# Fitting a minibinder to the aromatic surface of a fungal SSCRP

Let's begin with a tryptophan. It sits in a loop near the C-terminus of our target, an SSCRP protein from Pezizomycotina, and it shares the binding site with several tyrosines and a second tryptophan.

Here is the target: MKYLNILAPALGLMAGVSAIPLEERQAVQTVHLTFHAGPAEYSLALPADGSVHQTNHPDLAINIIDAPDYNAYPQCHFTTASGAVVTLASSISPEGNGQILVGPPTPIVSVSCEGMCVPTYGDCYGHDGQWIGPCCNGYCAADKCRPWKSPY

And here is our starting minibinder, 68 residues long: QNKLPSKKEVDFLFSIAQGQPPLRDITKKDLEGMTKDQIVELMRKKLIAANFANADKFLIFVKEILAQ

In silico complex, binder last:
């Protein structure tokens, strides 16, 4: 009876709860980013699983990163060239998409993104009033993610 | 900007504030008593204090609506 805390709660709860349903139903989101160097641009697609992805564009100084399907400003990490001091700022494009402004313009070496966000028209609140998560590209109203700007 | 919001703006601000967990304690009476700049600053303080992941874009959106 000296090891009651070993037998009951640890094995049953971890094995029964965490192993199967949530991870299979919570497919890792794919993030689509477009990096702008004035008129020049390149795109990346990466999973929101924290993995690091190289841009392979060391010759383009990026000033804008478009993120139309992911909450990239707080949920992505961008690595710049060694010794560069840059400021990232959140913005919304004229088209209503989330953007990151890069000042001064600088090459982006790598990107990682992690965490969920709710796609446009997805539920930001559940039926029980439970908060589900932030919107990828919009605001929560009447329990659903709405686009930042009307498409019309 | 130093102006009070219209009734339509108060109703809209209340509706969208209710959608953001850190802002749910803001009442219509609160919004009626503040200038547009004071409302933005109140929302900013609450969102930042809660480390709300969408704070910066939400505040840009609110400012743009109130500037119309």
């Amino acid at each position: 009876m000296k090891y009651l805390n070993i037998l009951a709660p640890a094995l049953g709860l971890m094995a029964g709860v965490s192993a199967i349903p949530l991870e299979e139903r919570q497919a890792v989101q794919t993030v689509h980013l477009t990096f702008h160097a004035g008129p020049a641009e390149y795109s990346l697609a990466l999973p929101a699983d924290g993995s690091v992805h190289q841009t392979n564009h060391p010759d383009l100084a990026i000033n804008i990163i478009d993120a139309p399907d992911y909450n990239a400003y707080p949920q992505c990490h961008f690595t710049t060239a060694s010794g560069a001091v840059v400021t990232l700022a959140s913005s919304i494009s004229p088209e209503g998409n989330g953007q990151i402004l890069v000042g001064p313009p600088t090459p982006i070496v790598s990107v990682s993104c992690e965490g969920m966000c709710v796609p446009t028209y997805g539920d930001c609140y559940g039926h029980d009033g439970q908060w589900i998560g932030p919107c990828c590209n919009g605001y929560c109203a009447a329990d659903k993610c709405r686009p930042w700007k009307s498409p019309y | 900007q130093n102006k009070l919001p219209s009734k339509k703006e108060v109703d809209f601000l209340f509706s969208i504030a209710q959608g953001q967990p850190p802002l749910r304690d803001i009442t219509k009476k609160d919004l009626e008593g503040m200038t547009k700049d004071q409302i933005v600053e109140l929302m900013r303080k609450k969102l930042i204090a809660a480390n709300f992941a969408n704070a910066d874009k939400f505040l840009i959106f609110v400012k743009e609506i109130l500037a119309q």

That tryptophan is the target's W148, and binder residues N54, K57 and F61 gather around it. Every structure and outcome here comes from computational prediction, with nothing measured at the bench. We compare each candidate with the parent sequence, meaning the best design up to that point.

## Helix 4 and the binder's loops

Our first candidate, Q18K/N54K/K57H, ranks far lower than the parent sequence. In the parent, loop residue N54 hydrogen-bonds to the backbone of target G138, and K57 reaches from helix 4 to target N71, while Q18 only grazes target Y125. Lysine may be too long for the first bond, and histidine poorly shaped for the second. The candidate has no reliable predicted pose, so this is inference from the parent.

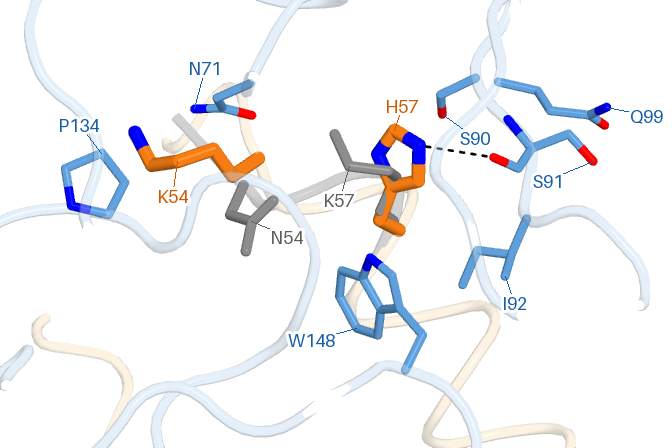
K57H and N54K near target N71, I92 and W148, with old side chains in gray, new ones in orange and target residues in blue. Each close-up shows one of several predicted models, with close polar atoms joined by dashes; the text follows the consensus of the predictions, so the two can differ.

Q20I/R24G/F58W is predicted to bind much more weakly. Isoleucine cannot reproduce Q20's side-chain hydrogen bond to the backbone of target C140, and glycine removes the arginine that bonds to target Y125. Tryptophan also enlarges the ring facing target Y139. With no dependable complex to inspect, any of the three could be responsible.

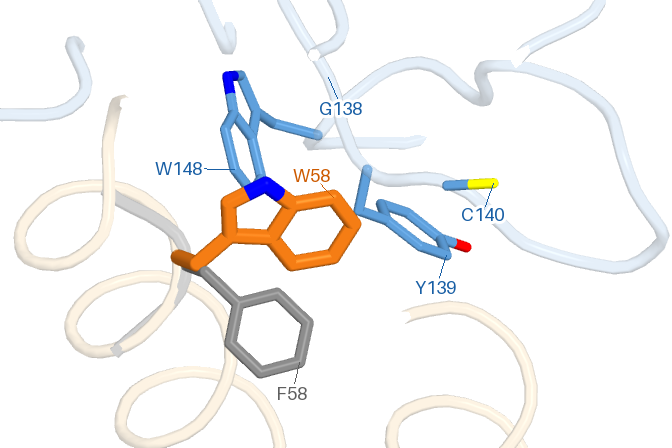
F58W, overlaid on the parent's pose, beside target Y139 and W148.

The calculation strongly disfavors F58Y/I60N/F61W, all on helix 4. Both parent phenylalanines rest against target Y139, F61 also meets W148, and I60 lies on target I92. Larger rings may crowd these aromatics, and asparagine is a poor partner for an aliphatic side chain, although the new arrangement is unresolved.

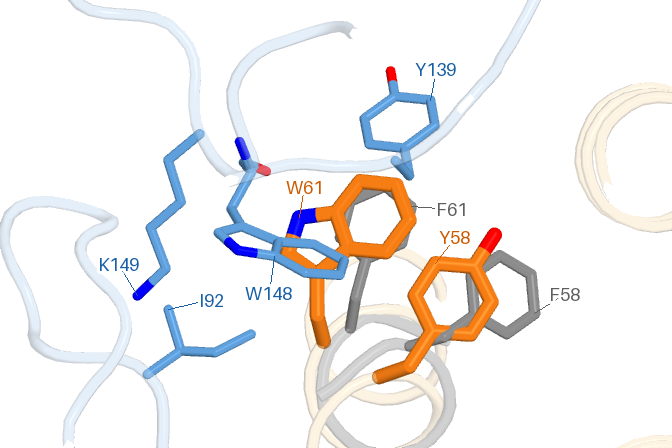
F61W and F58Y, placed on the parent's pose, with target Y139 and W148.

With Q20N/K57Q/I60A, the ranking falls sharply. Each mutation shortens a contacting side chain: Q20 at target C140, K57 at N71, I92 and W148, and I60 at I92. Losing reach in several places together may be too much, but we get no trustworthy pose and cannot blame one mutation.

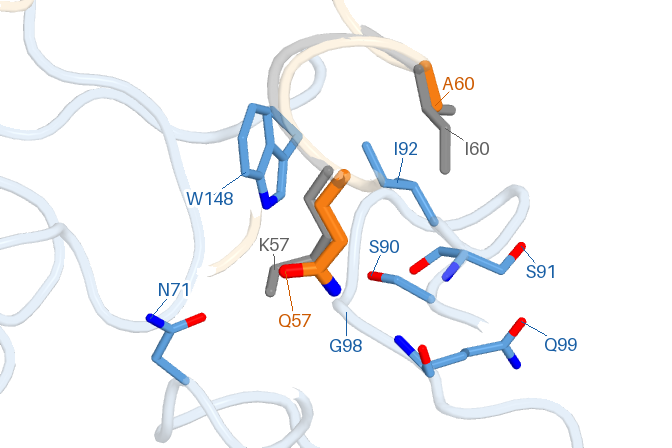
K57Q and I60A, superimposed on the parent's pose, near target N71, I92 and W148.

Next is L4K/A53G/F58L/E64R, which ranks far lower. L4 has no consistent partner, and E64 only brushes target K149. A53 touches target P134 and bonds through its backbone to N71, so glycine could cost packing and loosen that loop. Leucine meanwhile replaces a ring at target Y139. The binder's placement is uncertain, and these effects remain entangled.

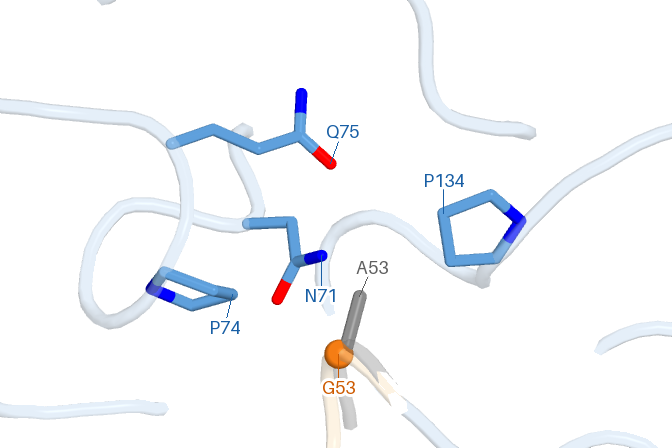
A53G beside target N71, P74 and P134.

## Around the target's Y125, W131 and Y139

Predicted binding is much weaker for F12G/R24W/N54I/I60Q, and no convincing pose emerges. Two binder residues that hydrogen-bond, R24 to target Y125 and N54 to target G138, become hydrophobic, while the contact with target I92 becomes polar. F12 hardly reaches target Y139, but glycine there might destabilize helix 1.

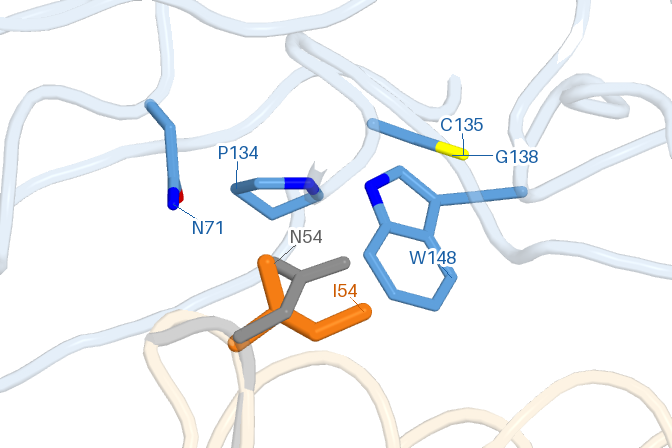
N54I, overlaid on the parent's pose, near target G138 and W148.

F12D/P21L/F58A is heavily disfavored. In the parent, the compact ring of P21 nestles against target Y125 and W131, and proline also stiffens its loop. Leucine keeps the hydrophobicity without that constraint. The other mutations remove two rings from the neighborhood of target Y139. Lost shape and lost surface are plausible causes, though no reliable structure confirms them.

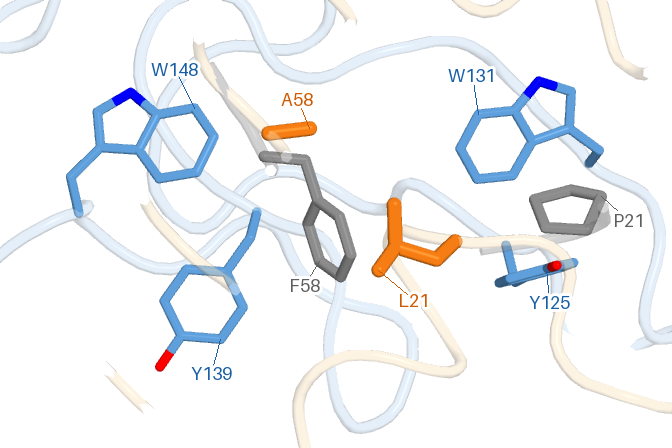
P21L and F58A, placed on the parent's pose, with target Y125, W131 and Y139.

Now take Q20Y/R24K/F52D, which ranks far below the parent sequence. All three positions lie in binder loops. Aspartate puts a charge where F52 meets target W131, tyrosine replaces the amide that bonds to target C140, and lysine keeps R24's charge but lacks its flat guanidinium for target Y125. Each could hurt, and the pose is too uncertain to separate them.

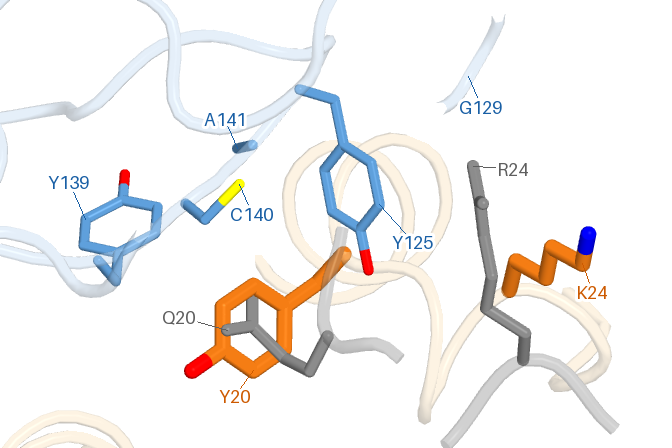
Q20Y and R24K near target Y125, Y139 and C140.

For F52E/D56N/F58H/E64N, the calculation expects much weaker binding and settles on no clear pose. The acid-to-amide swaps, near target S90 and K149, look comparatively mild. The larger chemical change is that two phenylalanines, facing target W131 and Y139, become charged or polar, which probably suits those aromatic surfaces less well.

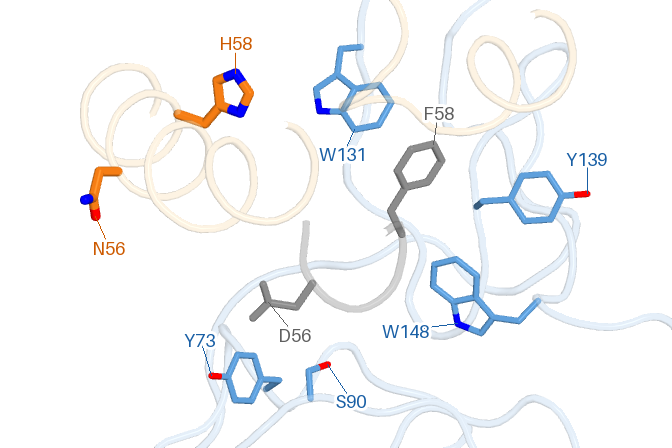
F58H and D56N, superimposed on the parent's pose, with target S90, Y139 and W148.

## Around the target's W148 and the S90–I92 strand

I16M/Q18W/N54M drops a long way in the ranking. On helix 1, a flexible methionine replaces the branched I16 against target Y139, and a bulky ring arrives at peripheral position 18. At 54, methionine could still touch target W148, but its side chain cannot stand in for the amide that bonds to G138. Without a credible pose, that loss is only a suspect.

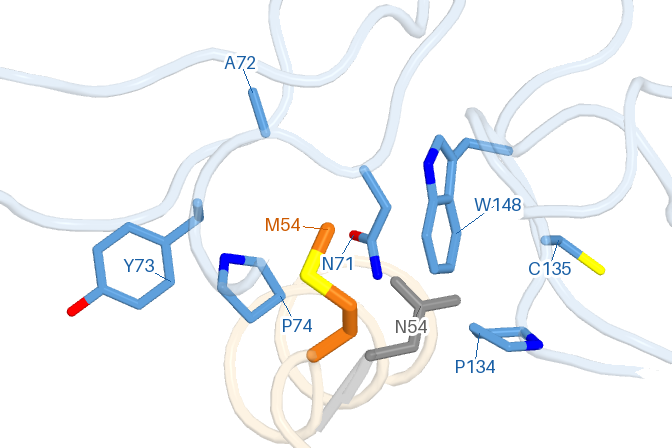
N54M, overlaid on the parent's pose, among target N71, P134 and W148.

The calculation comes down firmly against N54Y/K57E/F58V/F61H. This candidate rewrites all three binder residues around target W148, adding bulk at 54, reversing the charge at 57 and making the ring at 61 smaller and more polar. Valine also offers less surface to target Y139. The cluster probably cannot absorb so much change, though its new geometry is unknown.

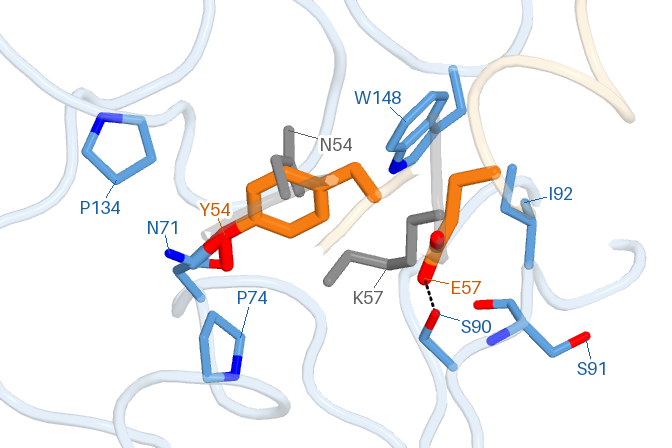
K57E and N54Y near target N71, I92 and W148.

F12L/I60V/F61H/E64D is predicted to bind far more weakly. Every side chain shrinks. Positions 12 and 64 are marginal in the parent, so reduced packing of 60 on target I92, and of 61 on target Y139 and W148, seems the likelier explanation. There is no firm pose to check, and the starting design remains our parent sequence.

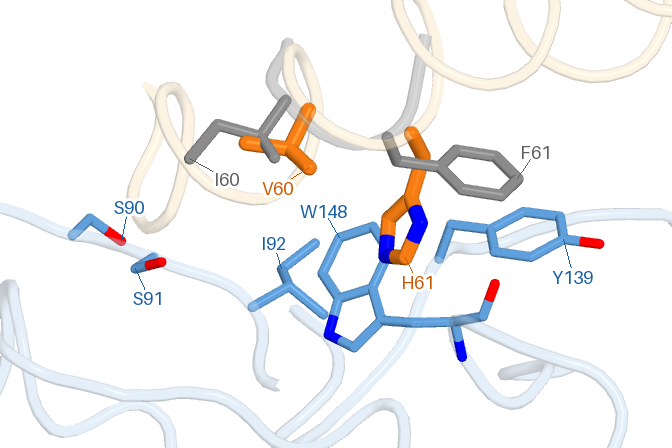
F61H and I60V, placed on the parent's pose, beside target I92, Y139 and W148.

K57Q/F58L/I65L is predicted to bind far more tightly, and it becomes the parent sequence. Q57 gives up the bond to target N71 but hydrogen-bonds to S90 and the backbone of S91, still lying against I92 and W148. L58 meets target W148 where phenylalanine met Y139. L65 reaches target Y152, whereas I65 had no stable partner. Over on helix 1, F12 now settles against target Y139 and P151, and the backbone of G19 bonds to target Y125.

Notice that K57Q and F58L have each appeared in a candidate that ranks much lower, so a group's outcome is no verdict on each member. Here the smaller residue at 58 may let both helices seat more closely, but no mutation is tested alone.

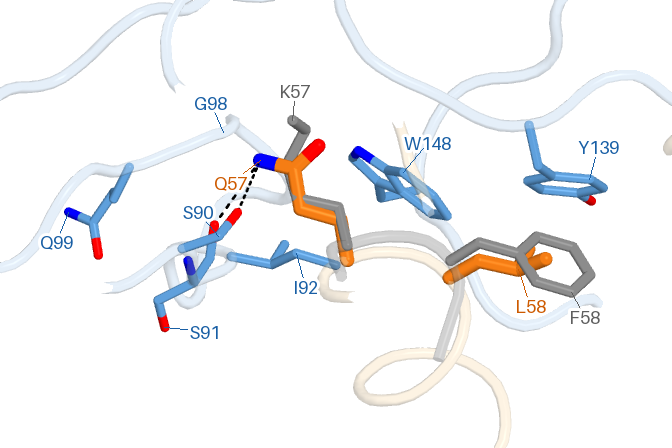
K57Q and F58L with target S90, S91, I92, Y139 and W148.

## Helices 1 and 4, from the strand to the target's tail

Against this new parent, F12D/S15A/F61Y ranks far lower. D12 loses the contacts that phenylalanine makes with target Y139 and P151. Y61 keeps target Y139 and W148 but lets go of K149 and S150. A15, like serine, only skims target C140 and A141. Binder D56 picks up target Y73, which apparently does not compensate for the thinner packing along the target's C-terminal tail.

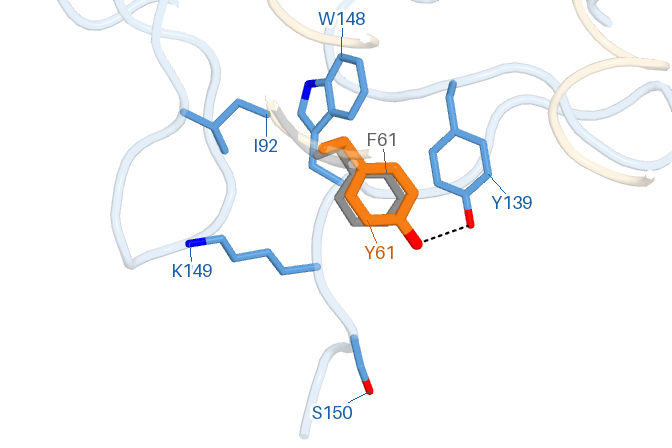
F61Y beside target Y139, W148, K149 and S150.

P21I/A53L/Q57T is strongly disfavored, so the parent stays. Isoleucine removes the proline ring from target Y125 and W131, and leucine adds bulk where alanine fits against target P134. Threonine is probably too short to reproduce Q57's bonds to target S90 and S91, and its branching is less comfortable in a helix. No dependable pose is available to test these ideas.

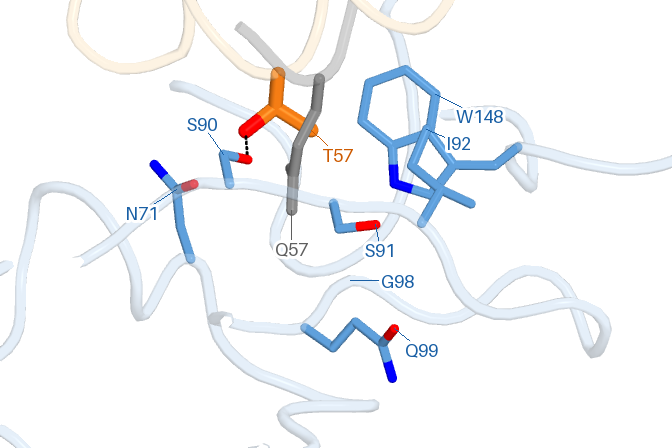
Q57T near target S90, S91, I92 and W148.

E9Q/S15K/Q57K/L65I ranks higher and is carried forward. On helix 1, two glancing contacts become real packing: Q9 on target Y152, and K15 on target A141. The restored K57 hydrogen-bonds to target N71 and S90 in place of glutamine's S90 and S91, keeping I92 and W148. The restored I65 touches target S150 instead of Y152.

Elsewhere, binder K8, Q20 and D56 gain packing on target P151, C140 and S90 respectively, while F12 loses target Y139. Broader engagement of helix 1 may explain the gain, though the four mutations come together.

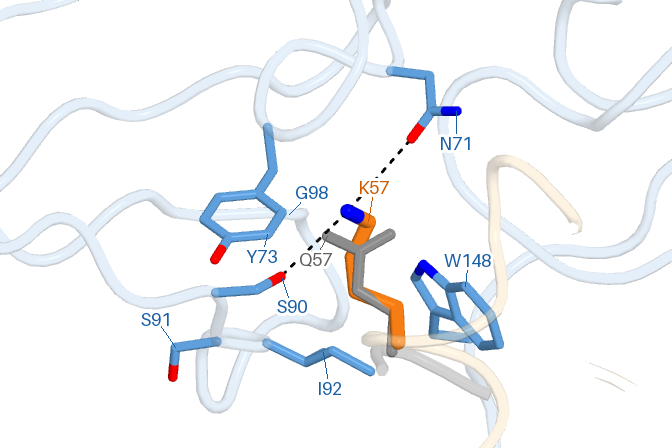
Q57K with target N71, S90, I92 and W148.

## What the target asks of a binder

That candidate is our best overall, ranking far above the start with a confidently predicted interface. Because positions 57 and 65 have reverted, its net change is just E9Q/S15K/F58L.

Here is its sequence: QNKLPSKKQVDFLFKIAQGQPPLRDITKKDLEGMTKDQIVELMRKKLIAANFANADKLLIFVKEILAQ

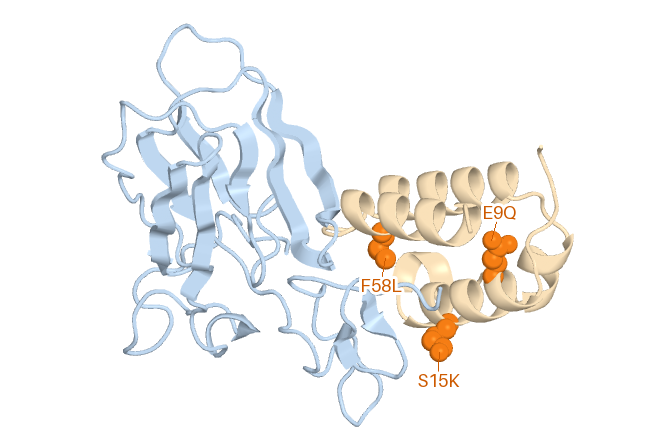
The whole final complex, with the target in pale blue, the binder in pale orange and side chains that differ from the start as orange spheres.

The predictions favor a helix 4 that covers target W148, Y139 and I92 with hydrophobic side chains: leucine at 58, isoleucine at 60 and phenylalanine at 61. At 57 they favor a long side chain with a polar tip, lysine or, in a suitable setting, glutamine, which can pack and hydrogen-bond at once.

In the binder's loops, the favored designs keep the amides Q20 and N54 for the target backbone, P21, R24 and F52 against the target's Y125 and W131 patch, and a small alanine at 53. On helix 1, they pair hydrophobic F12 and I16 with target P151 and Y139, and the best adds long polar residues at 9 and 15 to reach target Y152 and A141.

The calculation disfavors candidates that put acids at 12 or 52, replace the loop amides or P21, make 60 smaller or polar, or exchange F61 for another ring. Each of those warnings comes from mutations made in groups, so take them as predicted tendencies when you design against this surface.